A minibinder against a Bacillales ribosomal-protein-alanine acetyltransferase

The binder covers a largely hydrophobic helix face on this acetyltransferase, the strand beside it, and a neighbouring aromatic patch.

Target sequence: MKPELTGKGKGQQFVEAGIQYIISKSRPDHLTLSVAAFNKRAINVYKKAGFVEEGSFLQETNGGRYLFIKMNYQCY

Starting binder: LIFPDKNVMLVQVDERSYVLLDYRDGKMYVMKVKPGKKPKIFVKDIIVYYSISYEDIEDFEIIPLNLNQ

In silico complex, binder last:
Amino acid sequence: MKPELTGKGKGQQFVEAGIQYIISKSRPDHLTLSVAAFNKRAINVYKKAGFVEEGSFLQETNGGRYLFIKMNYQCY
Amino acid sequence: LIFPDKNVMLVQVDERSYVLLDYRDGKMYVMKVKPGKKPKIFVKDIIVYYSISYEDIEDFEIIPLNLNQ
């Protein structure tokens, strides 16, 4: 049975596949990312993939300040 | 190189290694930056962009990550 691909899960599946590919090729200790705090959908996708919020920072760019969330994926 | 964030995930793998996953085309952009360099974040009108200058890149590879079919 492989019917679960009919939902809106392509972003989640792509993230998970990408993480597995990176780990298999590089064998890193951990992965990190930064994501804008207003991007709630992406943050939820990353959490479901195994990323954990690690901290936050303000990113100043083009005259504005935006809150970013740091996330960590511990590979072992 | 400039990528809008709504369609990409930018991951740091180690001190100088980054991977950008682009949902739209299913490609991974594998990058190693020069010492002390990193991708820049640019936000305009609530759209986040990742910017990586070619002069900051030491090594660059595009890998298709084919989930369809």

At the start, binder strands lie against the target's helix residues F14, G18, Y21 and I22, pair with the backbone of its T32, and reach its F38, Y66 and F68. All structures and binding outcomes here come from computation, not experiment. Substitutions are always in the binder, and each design is compared with the template, the best design so far.

Is binding preserved, improved or reduced following K44F, Y50R and L65M?

Prediction: Greatly reduced. In the template, Y50 hydrogen-bonds to the backbone of target S34, L65 rests on target F14 and Y21, and K44 grazes target N62. The variant has no reliable pose to show which substitution is responsible.

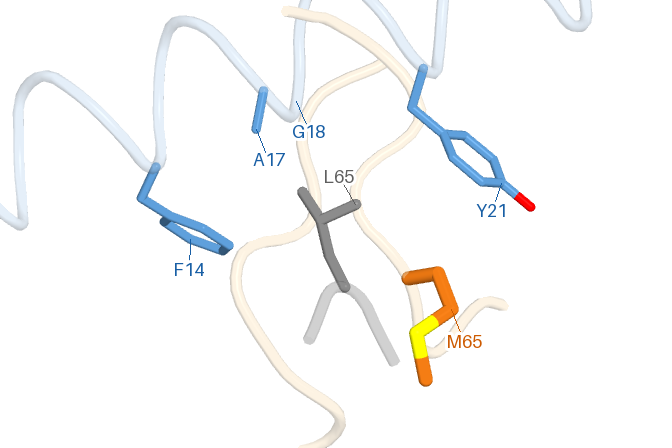
L65M overlaid on the template's pose near target F14, A17, G18 and Y21, with the old side chain gray, the new one orange and target residues blue. These views use one predicted model apiece and draw its polar contacts as dashes; the text counts only contacts that most of the models share.

Does the F42Y, K44Y variant lose or gain affinity?

Prediction: It loses a great deal. The original residues only brush target T61 and N62, and the variant cannot be placed with confidence. Both designs so far put a large aromatic at 44, which may suit this polar edge poorly.

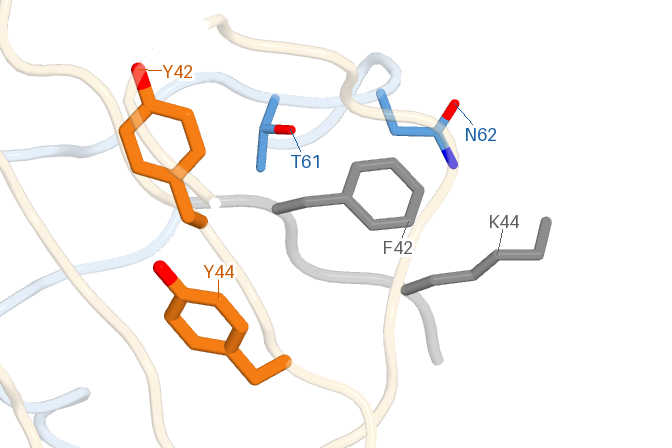
F42Y and K44Y overlaid on the template's pose near target T61 and N62.

Before I order K44H with Y50H, do they hurt binding?

Prediction: No, they are essentially neutral. Neither histidine keeps a steady contact, so the hydrogen bond from Y50 to target S34 looks dispensable.

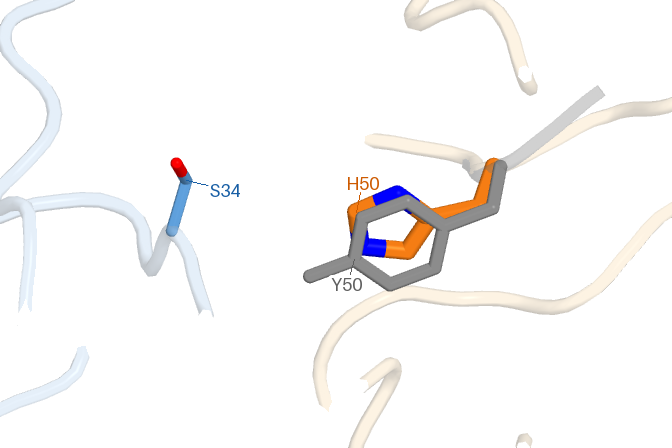
Y50H beside target S34.

Is the V13I, L21E, G26L variant a stronger binder?

Prediction: No, it is weaker. I13 keeps valine's contacts with target I22, P28 and L31, and L26 settles against target F14. E21 retains target F14 but loses G18. A charge on this greasy helix face is a plausible cost.

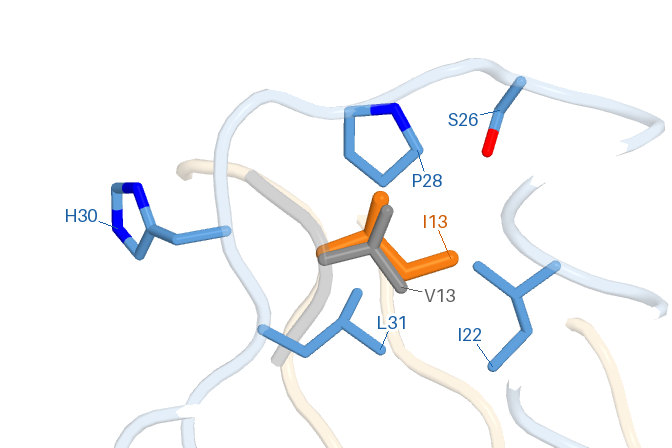
V13I among target I22, S26, P28, H30 and L31.

What happens to binding following Q12F and F42L?

Prediction: It is reduced. F12 keeps the backbone hydrogen bond to target T32, while position 42 shifts its light touch from target T61 to N62. Elsewhere, M9, V48 and L65 each lose an aromatic partner, possibly reflecting a looser fit.

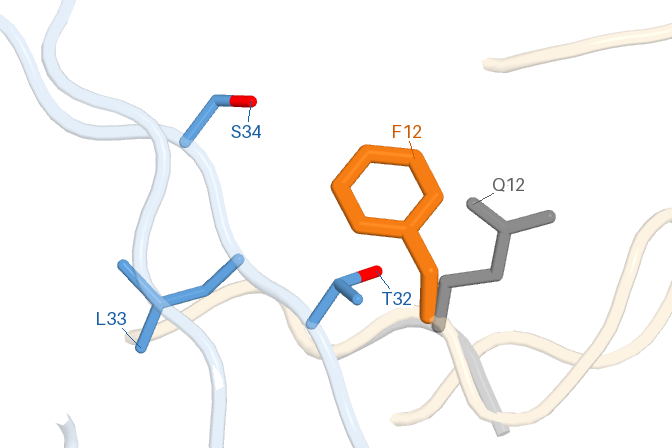
Q12F beside target T32, L33 and S34.

Could you tell me whether D22N with M28I loses or gains affinity?

Prediction: Neither gain nor loss. N22 skims target F14 as aspartate did, and I28 takes over methionine's contact with target Y21, one hydrophobic side chain standing in for another.

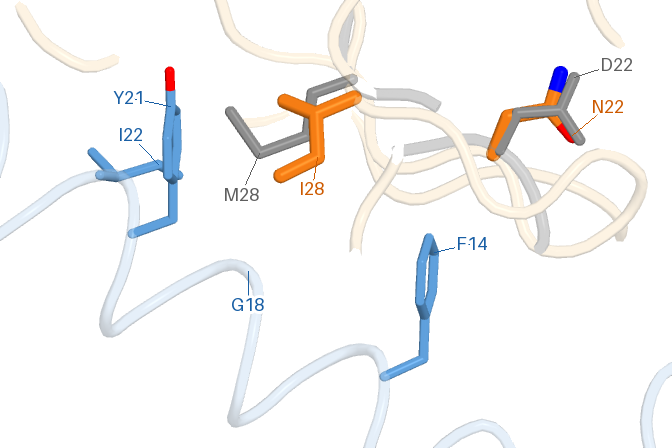
M28I and D22N near target F14, G18, Y21 and I22.

Would L21F with G26E hurt binding?

Prediction: No, the pair is about neutral. F21 adds target V15 and I22 to leucine's contacts with F14 and G18, while E26 only grazes target K10 and F14. Contacts lost by M9, V48 and L65 may offset the broader coverage.

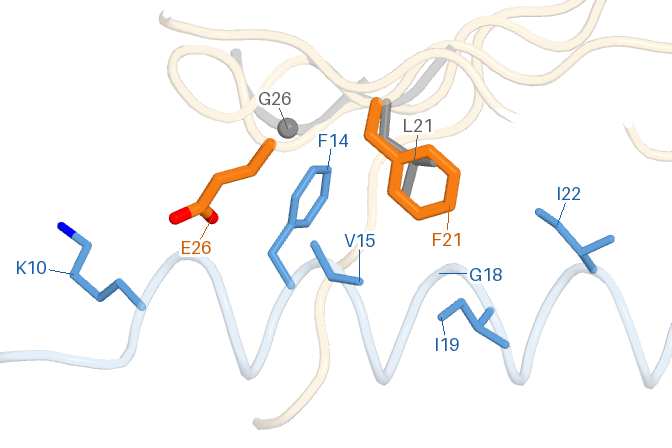
L21F and G26E with target K10, F14, V15, G18, I19 and I22.

Does the Q12S, V43I, Y50A variant bind more strongly?

Prediction: No, more weakly. S12 still pairs with target T32, and I43 adds a contact with target F68 and a backbone hydrogen bond to target N62. A50 gives up the bond to target S34, but that loss was tolerated with histidine, so the contacts leave the decline unexplained.

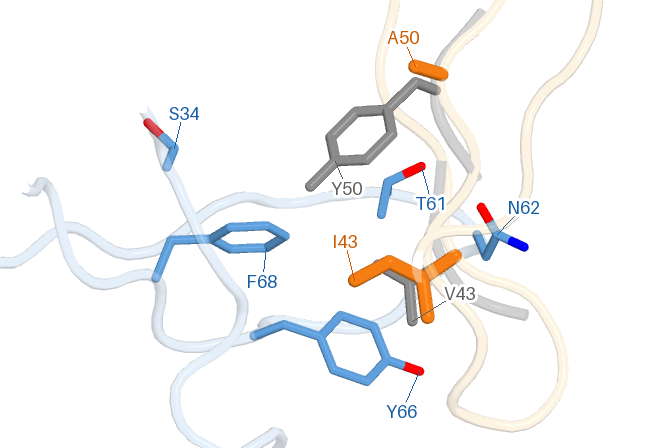
V43I and Y50A with target S34, T61, N62, Y66 and F68.

Is binding preserved, improved or reduced following D5A and K44S?

Prediction: Preserved. Faint contacts with target N39 and N62 disappear. Position 44 has now accepted both serine and histidine, so its positive charge seems unnecessary.

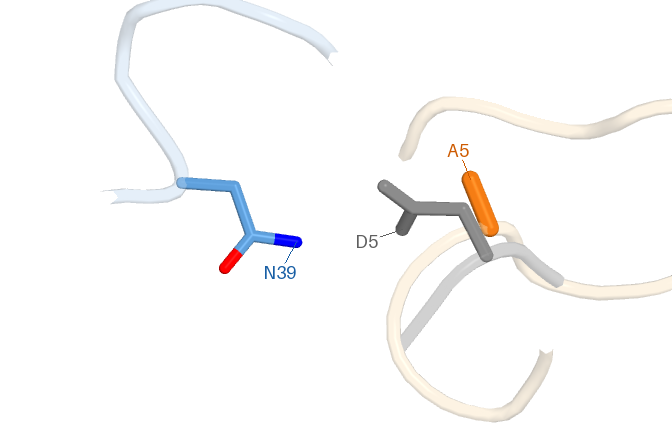
D5A beside target N39.

Does V13F with M28Q lose or gain affinity?

Prediction: It loses heavily. No dependable pose emerges. Phenylalanine may overfill the space V13 occupies among target I22, P28 and L31, and glutamine brings a polar amide to the position that lay against target Y21.

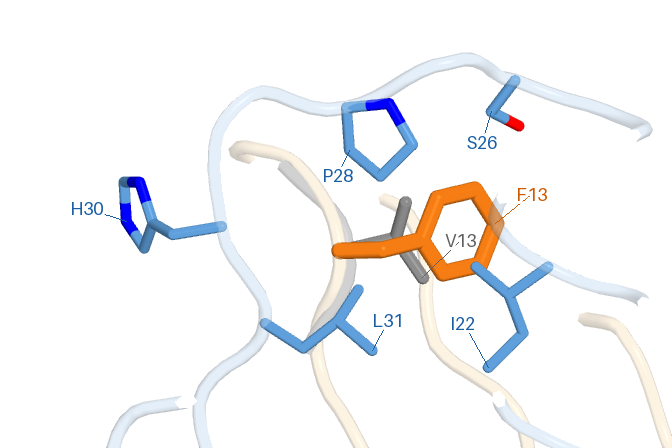
V13F among target I22, S26, P28, H30 and L31.

Before I order P4N, L21F and I41V, do they hurt binding?

Prediction: No, they help, and this design becomes the template. F21 again spreads from target F14 and G18 to V15 and I22; the glycine's lack of a side chain presumably leaves room for a ring. V41 keeps target Q59 and F68, and position 4 still makes no steady contact. V43 and I46 now reach target F38. Since L21F appeared in a neutral design earlier, it cannot take sole credit.

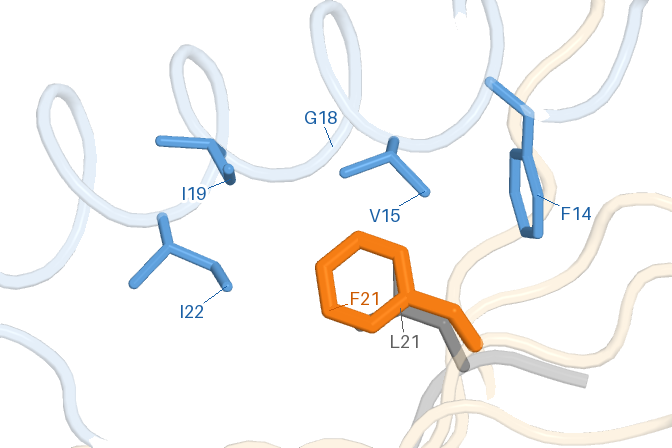
L21F against target F14, V15, G18, I19 and I22.

Is the F21I, L67M variant a stronger binder?

Prediction: No, it is weaker. M67 keeps leucine's contacts with target Q13 and F14, but I21 retains only target G18, losing F14, V15 and I22. That shrunken footprint is the likelier cause.

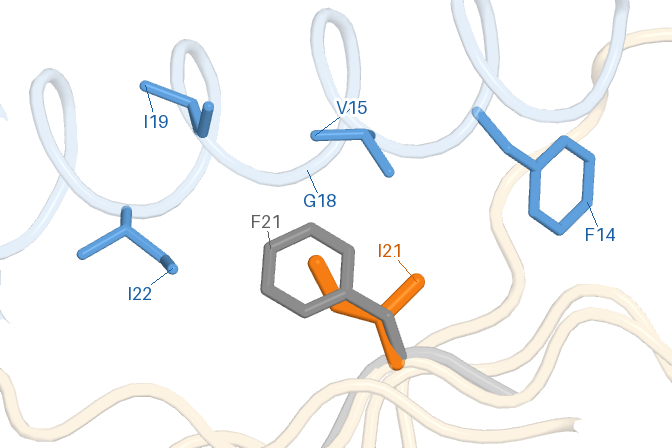
F21I against target F14, V15, G18, I19 and I22.

How does binding respond to D5Y, V19I and V48F?

Prediction: It is sharply reduced. In this template D5 hydrogen-bonds to target N39, V19 touches target I22, and V48 touches target F68. All three grow larger, so crowding is possible, but the variant's pose is too uncertain to tell.

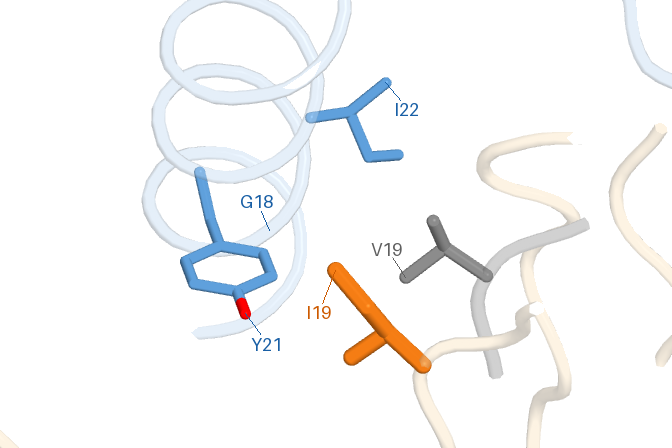
V19I near target G18, Y21 and I22.

Does the V11P, V43I variant lose or gain affinity?

Prediction: It loses a great deal. I43 keeps target F38, Y66 and F68 and adds T61. P11 gives up valine's packing against target L31 and F51 and only skims its neighbours. Proline lacks a backbone NH and probably distorts the strand that pairs with the target.

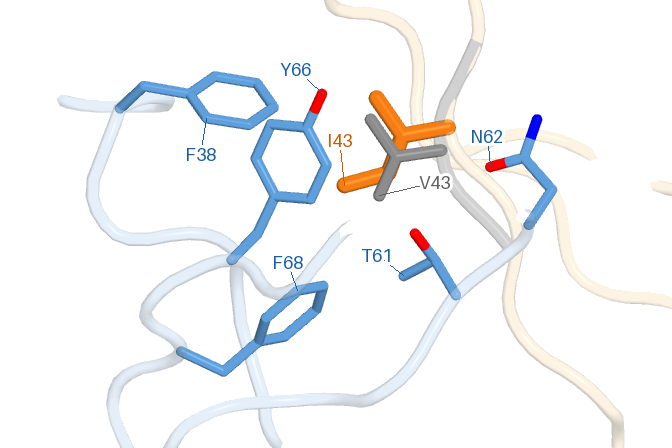
V43I among target F38, T61, N62, Y66 and F68.

Would ordering Q12T with D22Y cost me binding?

Prediction: No, they help greatly, and this design becomes the template. T12 keeps the backbone bond to target T32, and Y22, like aspartate, hardly meets target F14. The new contacts lie elsewhere: V11 reaches target I22, and D14 meets target P28 and hydrogen-bonds to the backbone of target D29. Threonine favors strands and may steady this edge, though neither substitution is tested alone.

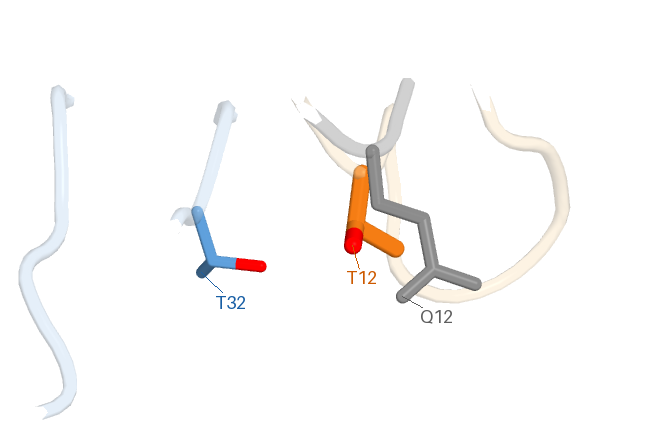
Q12T beside target T32.

Is the T12Q, F21L, I46L variant a stronger binder?

Prediction: No, it binds about as well. Q12 keeps the backbone pairing and adds another hydrogen bond to target T32, while L46 stays on target F38. L21 loses target Y21 and I22, but M28 and V19 pick them up. Neither T12 nor F21 seems indispensable here, which hints that the retained Y22 matters in a way its contacts do not show.

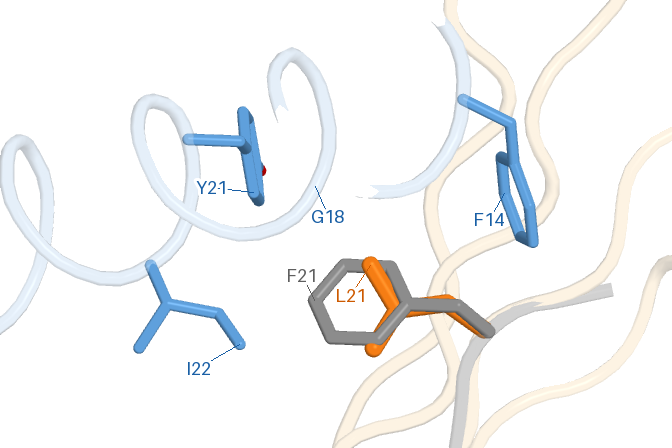
F21L against target F14, G18, Y21 and I22.

Is binding preserved, improved or reduced following V11K, F42L and Y50F?

Prediction: Greatly reduced. The binder shifts. K11 makes a backbone bond to target T32 but loses valine's packing on target I22 and L31, a hydrophobic site that probably resists a charge. L42 moves onto target N62, F50 has no steady partner, and M9 loses target V15 and Y46.

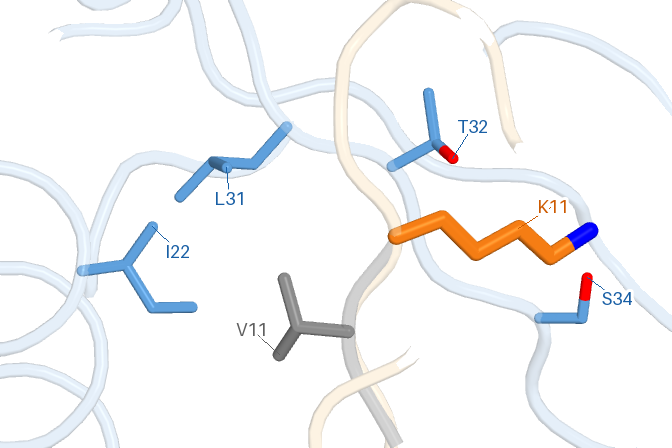
V11K near target I22, L31, T32 and S34.

Does N7Y with M28T lose or gain affinity?

Prediction: It loses affinity. Y7 expands a slight touch on target F14 into packing against target K10, G11 and F14. The shorter, more polar T28 keeps target F14 but loses A17, and D5 no longer bonds to target N39. Those losses may outweigh the tyrosine's gains.

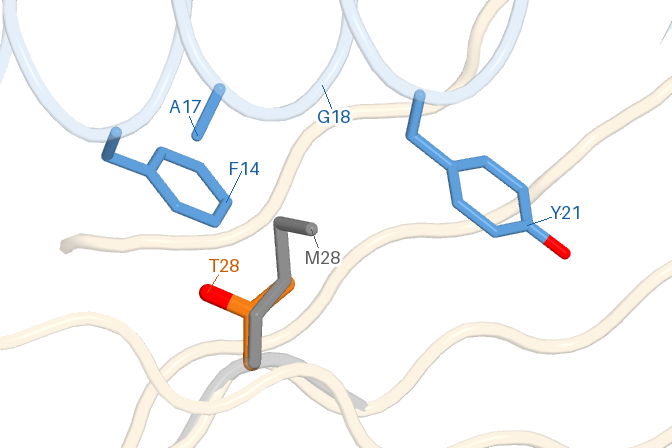
M28T near target F14, A17, G18 and Y21.

The best design overall carries P4N, Q12T, L21F, D22Y and I41V. It is predicted to bind far better than the start, with a confidently modelled interface.

Final binder: LIFNDKNVMLVTVDERSYVLFYYRDGKMYVMKVKPGKKPKVFVKDIIVYYSISYEDIEDFEIIPLNLNQ

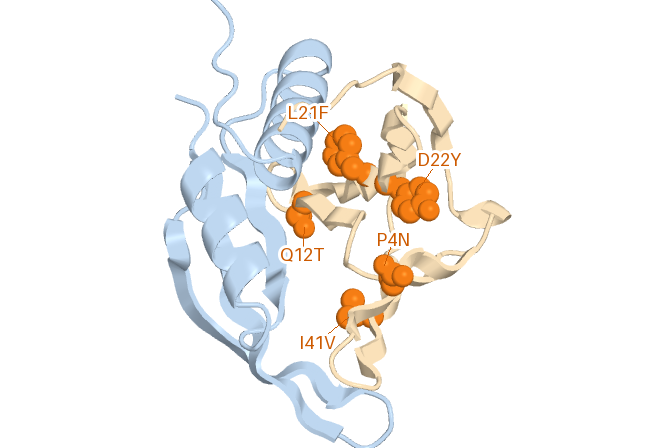
The whole final complex, with the target pale blue, the binder pale orange and side chains that differ from the start as orange spheres.

What does this target want from a binder?

The predictions favor hydrophobic cover for the target's helix from F14 to I22: phenylalanine or leucine at binder position 21, methionine or isoleucine at 28, and support from M9, Y23, I63, L65 and L67. They favor valines at 11 and 13 against target I22 and L31, flanking a backbone pairing between position 12 and target T32. Threonine or glutamine serves at 12 in the best-ranked designs, both of which carry Y22. Compact hydrophobic residues at 41, 43, 46 and 48 cover the target's F38, Y66 and F68 patch.

The predictions disfavor designs with proline or lysine at 11, larger residues at 13, glutamate or isoleucine at 21, polar residues at 28, and phenylalanine or tyrosine at 44. Designs that replace F42 or put isoleucine at 43 also fare worse. Every substitution was made alongside others, so these preferences remain inferences.